# Mutating a minibinder against an HPr family phosphocarrier protein

Target, an HPr family phosphocarrier protein or one domain of it: MRFILDERRFGLVSFPRPKGRTRIPLEPLQGALEATLGVRFEIKRERLFGPKILSFMYMGERVKLRLQDSGDAQIDLGAVDDDVREIILEHIRQSHDFEAL

Starting design, a minibinder of 86 residues: SSEEEERAAAEIRRAYERLKRKPRPSEADFEELFELSAALLEKFPGSRERLYKLYLQIKYLIIRTPPSSPYKERFLRLGQEVLRRM

In silico complex, binder last:
């Protein structure tokens, strides 16, 4: 399955929900990112009664994957080291699982 | 000297930033980054922090270097040397 890669906002990487779906298929997206970056997602709550947060560690940086109200998914790389961010982005750009918007 | 090392690292950073802005860097661009990076490592032991920053730059260059370019393997080997020193 190919995911759309939306980089139009600095520091945000968005994966728009497919046409005809209410939300992005999250498990396939996680798998594509794991394969692309060589990481494994962790699932945990930030708070006792808070939402489950999907995240992974990449080169010392914690990266969270969030499902938005729109049904899109996002990765916020704004706080990630600039050089690590560019590495992550270039891996995603070159992956066959992603297509630029 | 420390000043010489800082100037060499700054030259690498500038060349690296120029390369990042190019959709398709040339072989000459990769050659420049490789020669500057190798020279830095040959001349200076490097602090852990400097070695880590250089490693991130090399990792990016590996990704950007086409599989057909001899510089891809050269950057791979250079990255291994940086890791060995850390």
């Amino acid at each position: 399955m190919r995911f759309i890669l939306d980089e139009r906002r600095f520091g945000l990487v968005s994966f728009p929900r497919p046409k005809g779906r209410t939300r992005i298929p999250l498990e396939p997206l996680q798998g594509a990112l794991e394969a692309t970056l060589g990481v494994r997602f962790e699932i945990k709550r930030e708070r006792l009664f808070g939402p489950k947060i999907l995240s992974f560690m990449y080169m010392g940086e914690r990266v969270k994957l969030r499902l938005q109200d729109s049904g899109d998914a996002q990765i916020d790389l704004g706080a990630v080291d600039d050089d690590v961010r560019e590495i992550i982005l270039e891996h995603i750009r070159q992956s066959h699982d992603f297509e630029a918007l | 000297s420390s000043e010489e090392e800082e100037r060499a690292a700054a030259e690498i950073r500038r060349a690296y930033e120029r390369l990042k802005r190019k959709p398709r860097p040339s072989e000459a661009d990769f050659e420049e980054l490789f020669e500057l990076s190798a020279a830095l490592l040959e001349k200076f032991p490097g602090s852990r922090e400097r070695l880590y920053k250089l490693y991130l730059q090399i990792k990016y260059l590996i990704i950007r270097t086409p599989p057909s370019s001899p510089y891809k393997e050269r950057f791979l080997r250079l990255g291994q040397e940086v890791l060995r020193r850390m």

The site lay along a helical stretch of the target, where acidic Asp83, Glu86 and Glu90 sat among Val84, Ile87, His91 and Gln94, with Met59 and Asp81 in nearby loops. All structures and effects described here came from computational prediction, not measurement.

The starting binder met this surface mainly through helix 3. Its Tyr52 hydrogen-bonded to the backbone of target Met59, and its Lys53 formed salt bridges with target Asp81 and Asp83. Binder Tyr55, Leu56 and Lys59 gathered around target Met59, the last two also reaching Ile87. Farther along, binder Tyr60, Ile63 and Arg64 all lay against target Glu90. From helix 1, binder Arg13 added a salt bridge to target Asp83.

Each design was built from, and compared with, the best one so far, called the parent.

## 1. Y16L, K59Q and R64H

Together, Y16L, K59Q and R64H were predicted to bind much worse than the starting design. In the parent, binder Tyr16 on helix 1 grazed target Asp83, Lys59 rested on target Met59 and Ile87, and Arg64 formed a salt bridge with target Glu90. Histidine is shorter and mostly neutral, so it would probably forfeit that bridge. However, the variant had no reliable pose, and no single mutation could be blamed.

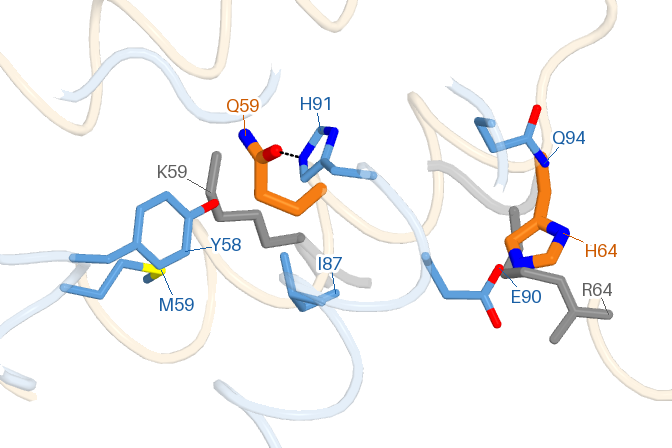
K59Q and R64H, with old side chains in gray, new ones in orange, and target Tyr58, Met59, Ile87, Glu90, His91 and Gln94 in blue. Each close-up shows one of several predicted models, with close polar atoms joined by dashes; the text goes by what most predictions agree on, which may be fewer bonds.

## 2. K20Q

The calculation strongly disfavored K20Q. Binder Lys20, on helix 1, had only brushed target Glu86, yet with glutamine there the binder could not be placed with confidence. Losing a positive charge near an acidic surface may have mattered, but so slight a contact did not explain so large an effect.

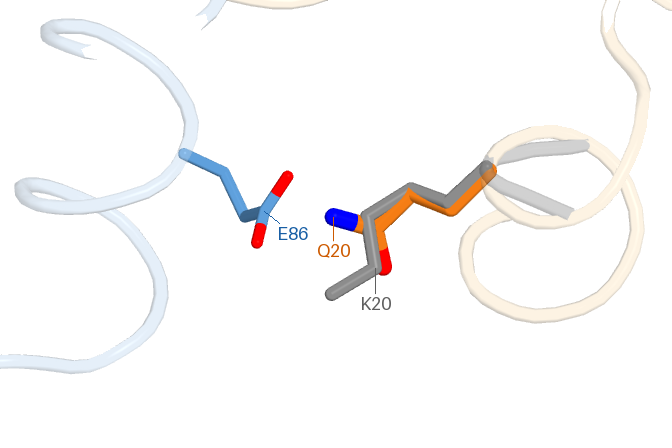
K20Q, overlaid on the parent's pose, with target Glu86.

## 3. Y60K

With Y60K, predicted binding was far worse. The ring of binder Tyr60 had lain against target Glu86 and Glu90. Lysine could in principle pair with either carboxylate, but no dependable pose emerged. This suggested that a broad ring suited this part of helix 3 better than a flexible chain with a complementary charge.

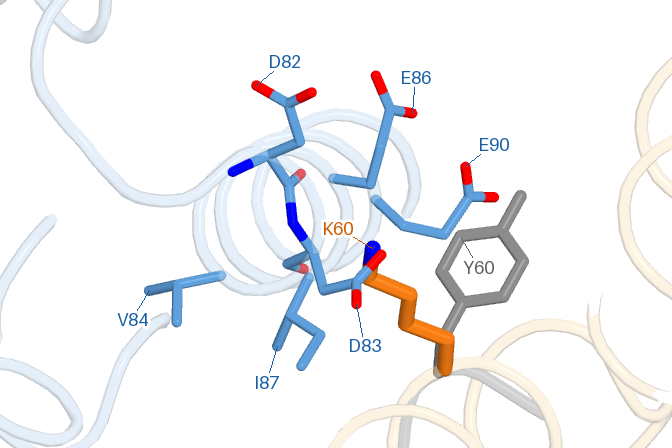
Y60K, overlaid on the parent's pose, with target Asp82, Asp83, Val84, Glu86, Ile87 and Glu90.

## 4. K59V

K59V was favored by the calculation, and this design became the parent. Binder Lys59 had contacted two nonpolar target residues, Met59 and Ile87, without forming a salt bridge. Valine kept only the Ile87 contact, and binder Ile63 lost its own contact with that residue. The gain therefore probably came from a better chemical match, since valine can sit on a hydrophobic patch without pulling a charge away from water.

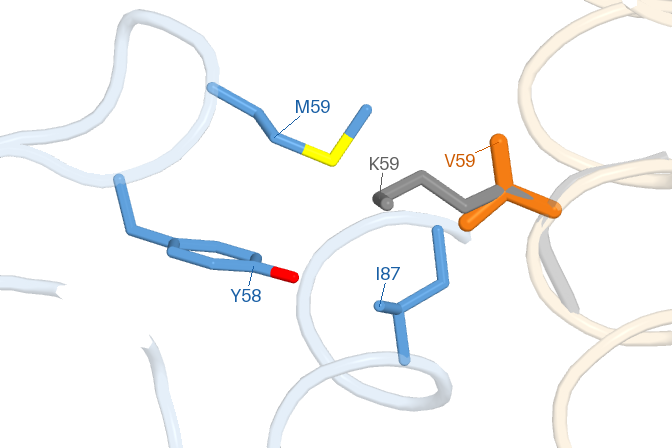
K59V with target Tyr58, Met59 and Ile87.

## 5. R64Y

The R64Y design was predicted to bind much worse than its parent. Arg64, at the end of binder helix 3, had both leaned on target Glu90 and paired with its charge. Tyrosine offers bulk but lacks arginine's charge and flexibility, either of which may have been needed. The variant's placement was too uncertain to show what the ring did.

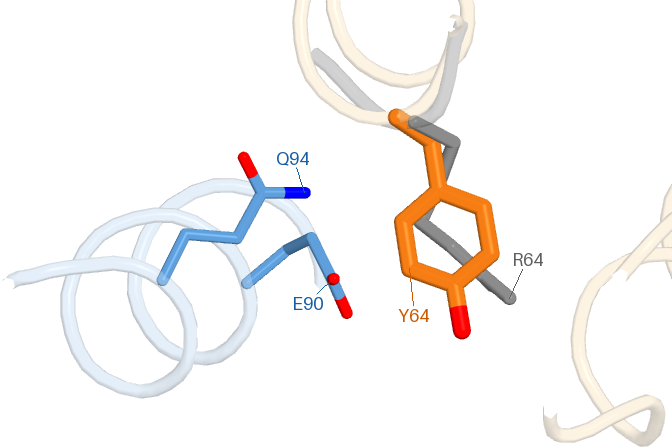
R64Y, overlaid on the parent's pose, with target Glu90 and Gln94.

## 6. Y60L, I63V and T65A

Combining Y60L, I63V and T65A was heavily disfavored by the calculation. Binder Leu60 touched target Glu86 and Ile87, where tyrosine had touched Glu86 and Glu90. Binder Val63 kept the isoleucine's contacts, and loop position 65 made no lasting contact before or after.

Elsewhere, binder Arg64 gained a salt bridge to target Glu86, binder Lys72 a hydrogen bond to target Gln94, and binder Leu83 a contact with target Met59. Against that, binder Arg13 lost its bridge to target Asp83. That loss or the missing ring may have outweighed the additions, though the design did not separate them.

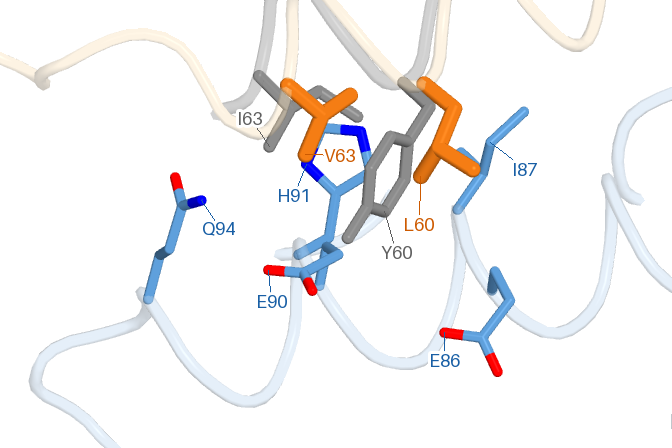
I63V and Y60L with target Glu86, Ile87, Glu90, His91 and Gln94.

## 7. Y16M

Predicted binding fell sharply with Y16M. Binder Tyr16 had only skimmed target Asp83, and methionine made no persistent target contact. The salt bridge from binder Arg13 to Asp83 also disappeared. One turn along helix 1 from Arg13, the tyrosine may have helped hold that arginine in position.

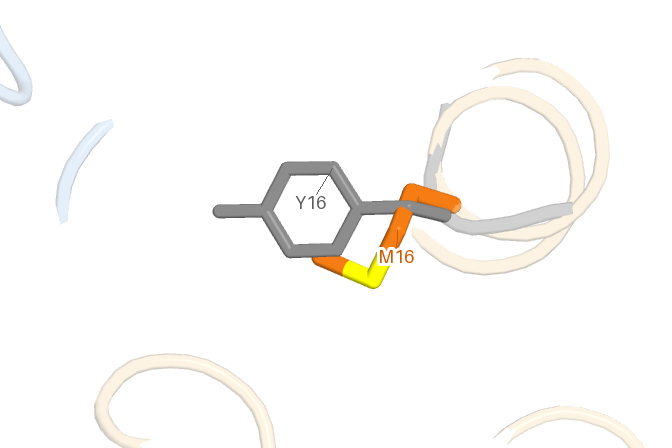
Y16M, with the parent overlaid on the new pose and no target residue near enough to draw.

## 8. K53E, L56M and Q57L

The design carrying K53E, L56M and Q57L, all on helix 3, was predicted to bind far worse. In the parent, binder Lys53 bridged target Asp81 and Asp83, binder Leu56 nestled among target Met59, Asp83, Val84 and Ile87, and binder Gln57 just reached Asp83. A glutamate facing two aspartates should be repelled, which made the charge reversal a plausible cause. With three mutations and no trustworthy pose, that remained an inference.

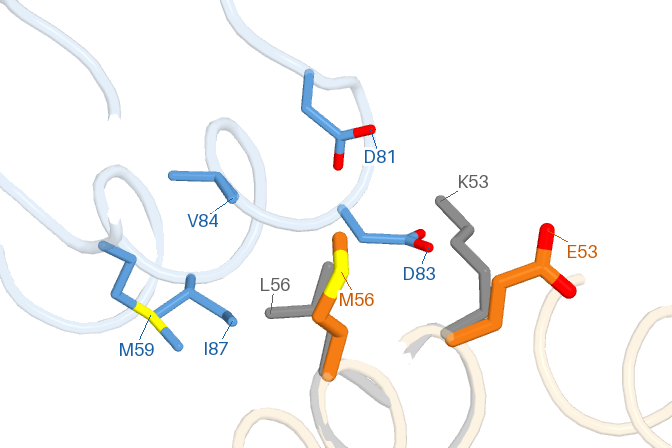
L56M and K53E, overlaid on the parent's pose, with target Met59, Asp81, Asp83, Val84 and Ile87.

## 9. I63V

On its own, I63V left predicted binding essentially unchanged, and it was not carried forward. Like the isoleucine, binder Val63 lay against target Glu90 and His91 and hydrogen-bonded through its backbone to target Gln94. Binder Tyr16 gained a hydrogen bond to target Asp83, with no evident net benefit. This tolerance suggested that I63V alone had not caused the drop in design 6.

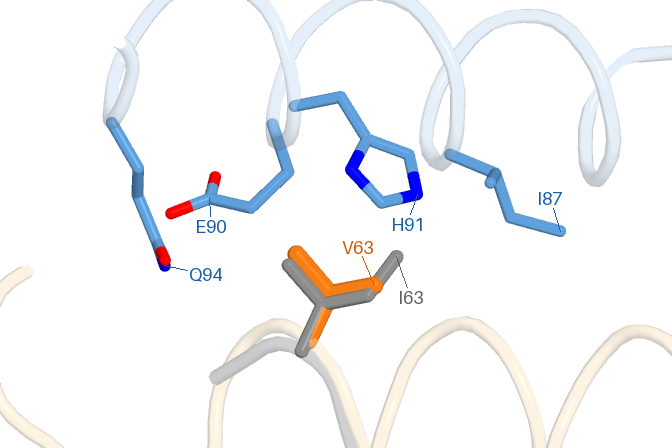
I63V with target Ile87, Glu90, His91 and Gln94.

## 10. I63L

I63L was predicted to bind better and joined K59V in the parent. Binder Leu63 preserved the contacts with target Glu90, His91 and Gln94 and also reached target Ile87. Leucine branches farther from the backbone than isoleucine or valine, which probably let it cover hydrophobic surface that both had missed in this background.

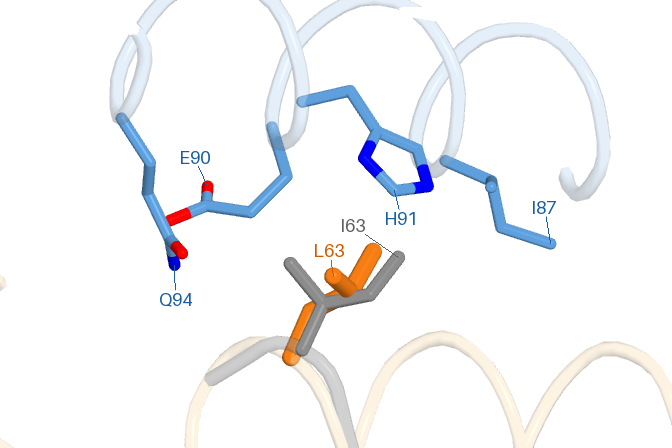
I63L with target Ile87, Glu90, His91 and Gln94.

## 11. K20V

K20V was strongly disfavored by the calculation. Whereas binder Lys20 had grazed target Glu86, valine contacted target Leu37 and His91. Binder Tyr60 gained a contact with target Ile87, while binder Tyr55 came away from target Met59, suggesting that the binder sat differently. Both neutral replacements at position 20 had fared badly, consistent with a role for the lysine's charge in orienting helix 1.

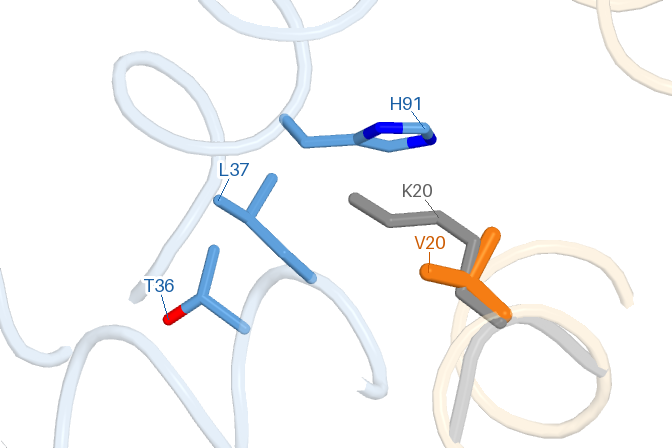
K20V, with the parent overlaid on the new pose, beside target Thr36, Leu37 and His91.

## 12. R13Y, Y52L and Y60G

Introducing R13Y, Y52L and Y60G made predicted binding much worse. In the parent, binder Arg13 bridged target Asp83, binder Tyr52 hydrogen-bonded to the backbone of target Met59, and binder Tyr60 rested on target Glu86. The mutations removed a charge, a hydroxyl group and two rings, and glycine may also have loosened helix 3. No credible pose remained, and the individual costs could not be separated.

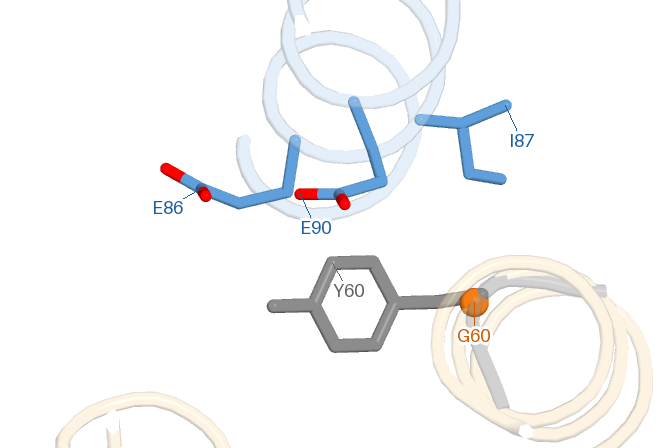
Y60G, overlaid on the parent's pose, with target Glu86, Ile87 and Glu90.

## 13. R13L

The single mutation R13L was predicted to bind far worse. Binder Arg13 had formed a salt bridge with target Asp83, whereas leucine found no stable partner on the target. No other contact changed, so this was the most direct evidence that the charge pair helped anchor helix 1.

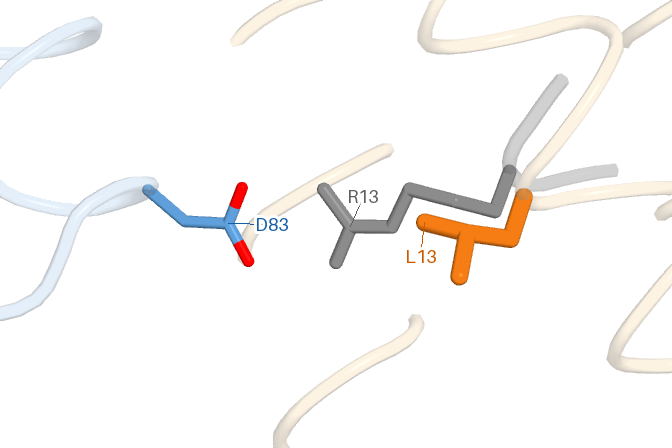
R13L with target Asp83.

## 14. L56M

The calculation disfavored L56M by a wide margin. Binder Leu56 had touched target Met59, Asp83, Val84 and Ile87, but methionine kept only the first two. Binder Glu17 also came close to the like charge of target Asp83. Branched leucine apparently fitted this hydrophobic spot better than an unbranched chain of similar size. The result also meant that design 8 could not be attributed to charge reversal alone.

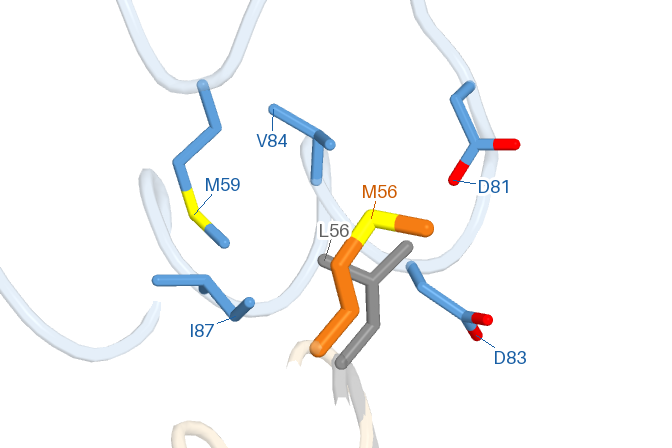
L56M with target Met59, Asp81, Asp83, Val84 and Ile87.

## 15. K22I, Y52W and K53R

Together, K22I, Y52W and K53R were favored by the calculation, and all three passed into the parent. Binder Lys53 had by then been only marginally in contact with target Asp81 and Asp83, and arginine formed salt bridges with both. Binder Trp52 exchanged the tyrosine's hydrogen bond to the backbone of target Met59 for packing against that residue. Binder position 22, in a loop, made no lasting contact in either form.

A guanidinium group suits neighboring carboxylates and an indole suits methionine, so either could have helped, but no mutation was tested alone. The gain came even though binder Glu17 moved near target Asp83.

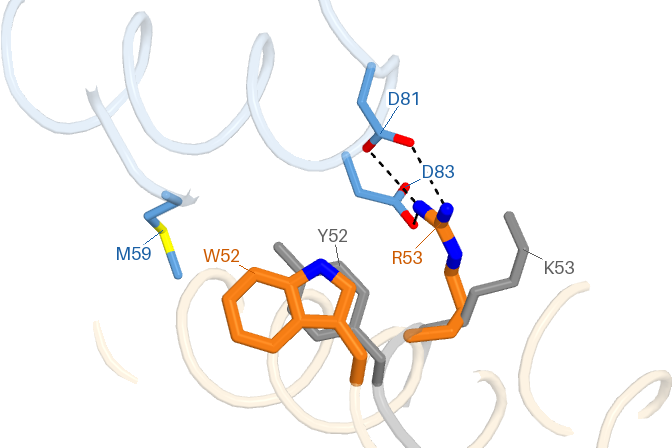
K53R and Y52W with target Met59, Asp81 and Asp83.

## 16. R64A

For R64A, the prediction was much worse binding. In this parent, binder Arg64 still lay against target Glu90, although without the earlier salt bridge. With alanine, the complex could not be modelled reliably. As with the histidine and tyrosine variants, the result suggested that a long, positive side chain mattered here, even without a direct charge pair.

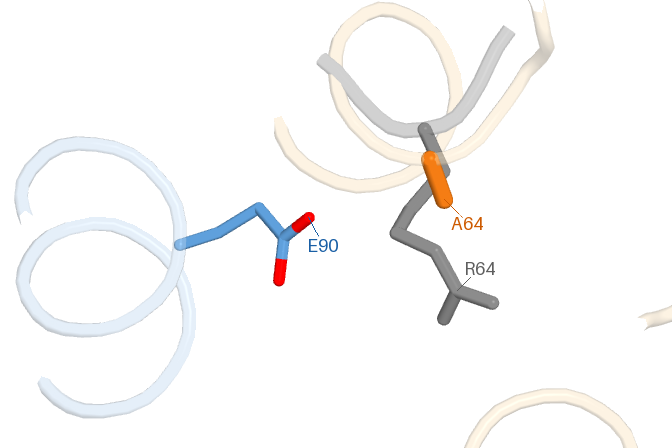
R64A with target Glu90.

## 17. Y16Q, Y55H and L56F

The combination of Y16Q, Y55H and L56F was strongly disfavored by the calculation. Binder Gln16 lost the tyrosine's glancing contact with target Asp83, and binder His55 no longer reached target Met59. Binder Phe56 lay on target Ile87 and Glu90, having left Met59, Asp83 and Val84. The whole pose shifted, taking binder Trp52 off target Met59 and binder Glu17 away from target Asp83. Phenylalanine may have been too bulky for the leucine's place, though the other mutations could also have driven the shift.

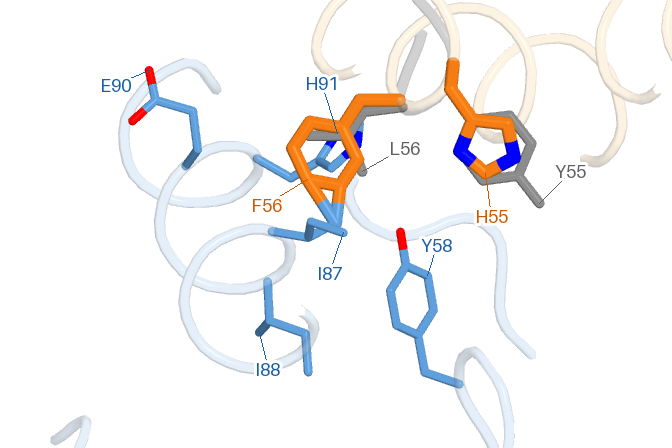
L56F and Y55H, with the parent overlaid on the new pose, beside target Tyr58, Ile87, Ile88, Glu90 and His91.

## The best design

Design 15 was the best overall, carrying K22I, Y52W, K53R, K59V and I63L. It was predicted to bind far better than the starting design, and its interface was modelled with confidence.

Final sequence: SSEEEERAAAEIRRAYERLKRIPRPSEADFEELFELSAALLEKFPGSRERLWRLYLQIVYLILRTPPSSPYKERFLRLGQEVLRRM

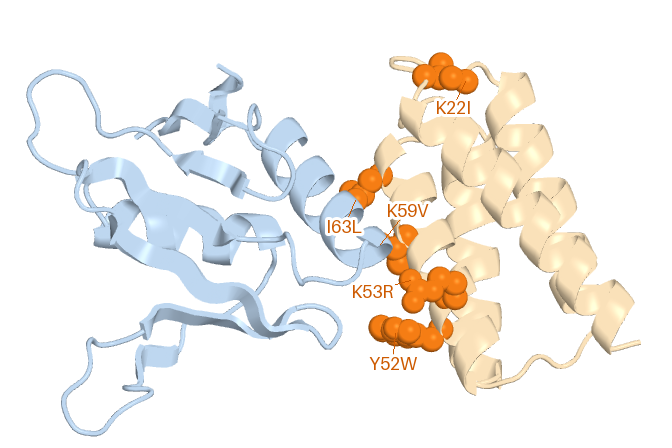
The final complex, with the target in pale blue, the binder in pale orange, and side chains that differ from the start as orange spheres.

## What this target wants from a binder

The predictions favored a closely fitted nonpolar face on binder helix 3, laid over target Met59, Val84 and Ile87. Leucine was preferred to methionine at binder position 56, valine to lysine at 59, and leucine to isoleucine or valine at 63. Binder Trp52 and Tyr55 supplied rings against target Met59, although neither was tested alone, and every design that replaced binder Tyr60, beside target Glu86, was disfavored.

Around that face, the predictions favored long, positive side chains opposite the target's acids: binder Arg13 at target Asp83, Lys20 at Glu86, Arg64 at Glu90 and, as part of a combined change, Arg53 at Asp81 and Asp83. By the same calculations, the changes to avoid were removing those charges, reshaping binder Leu56, and treating lightly contacting residues such as binder Tyr16 and Lys20 as free to vary.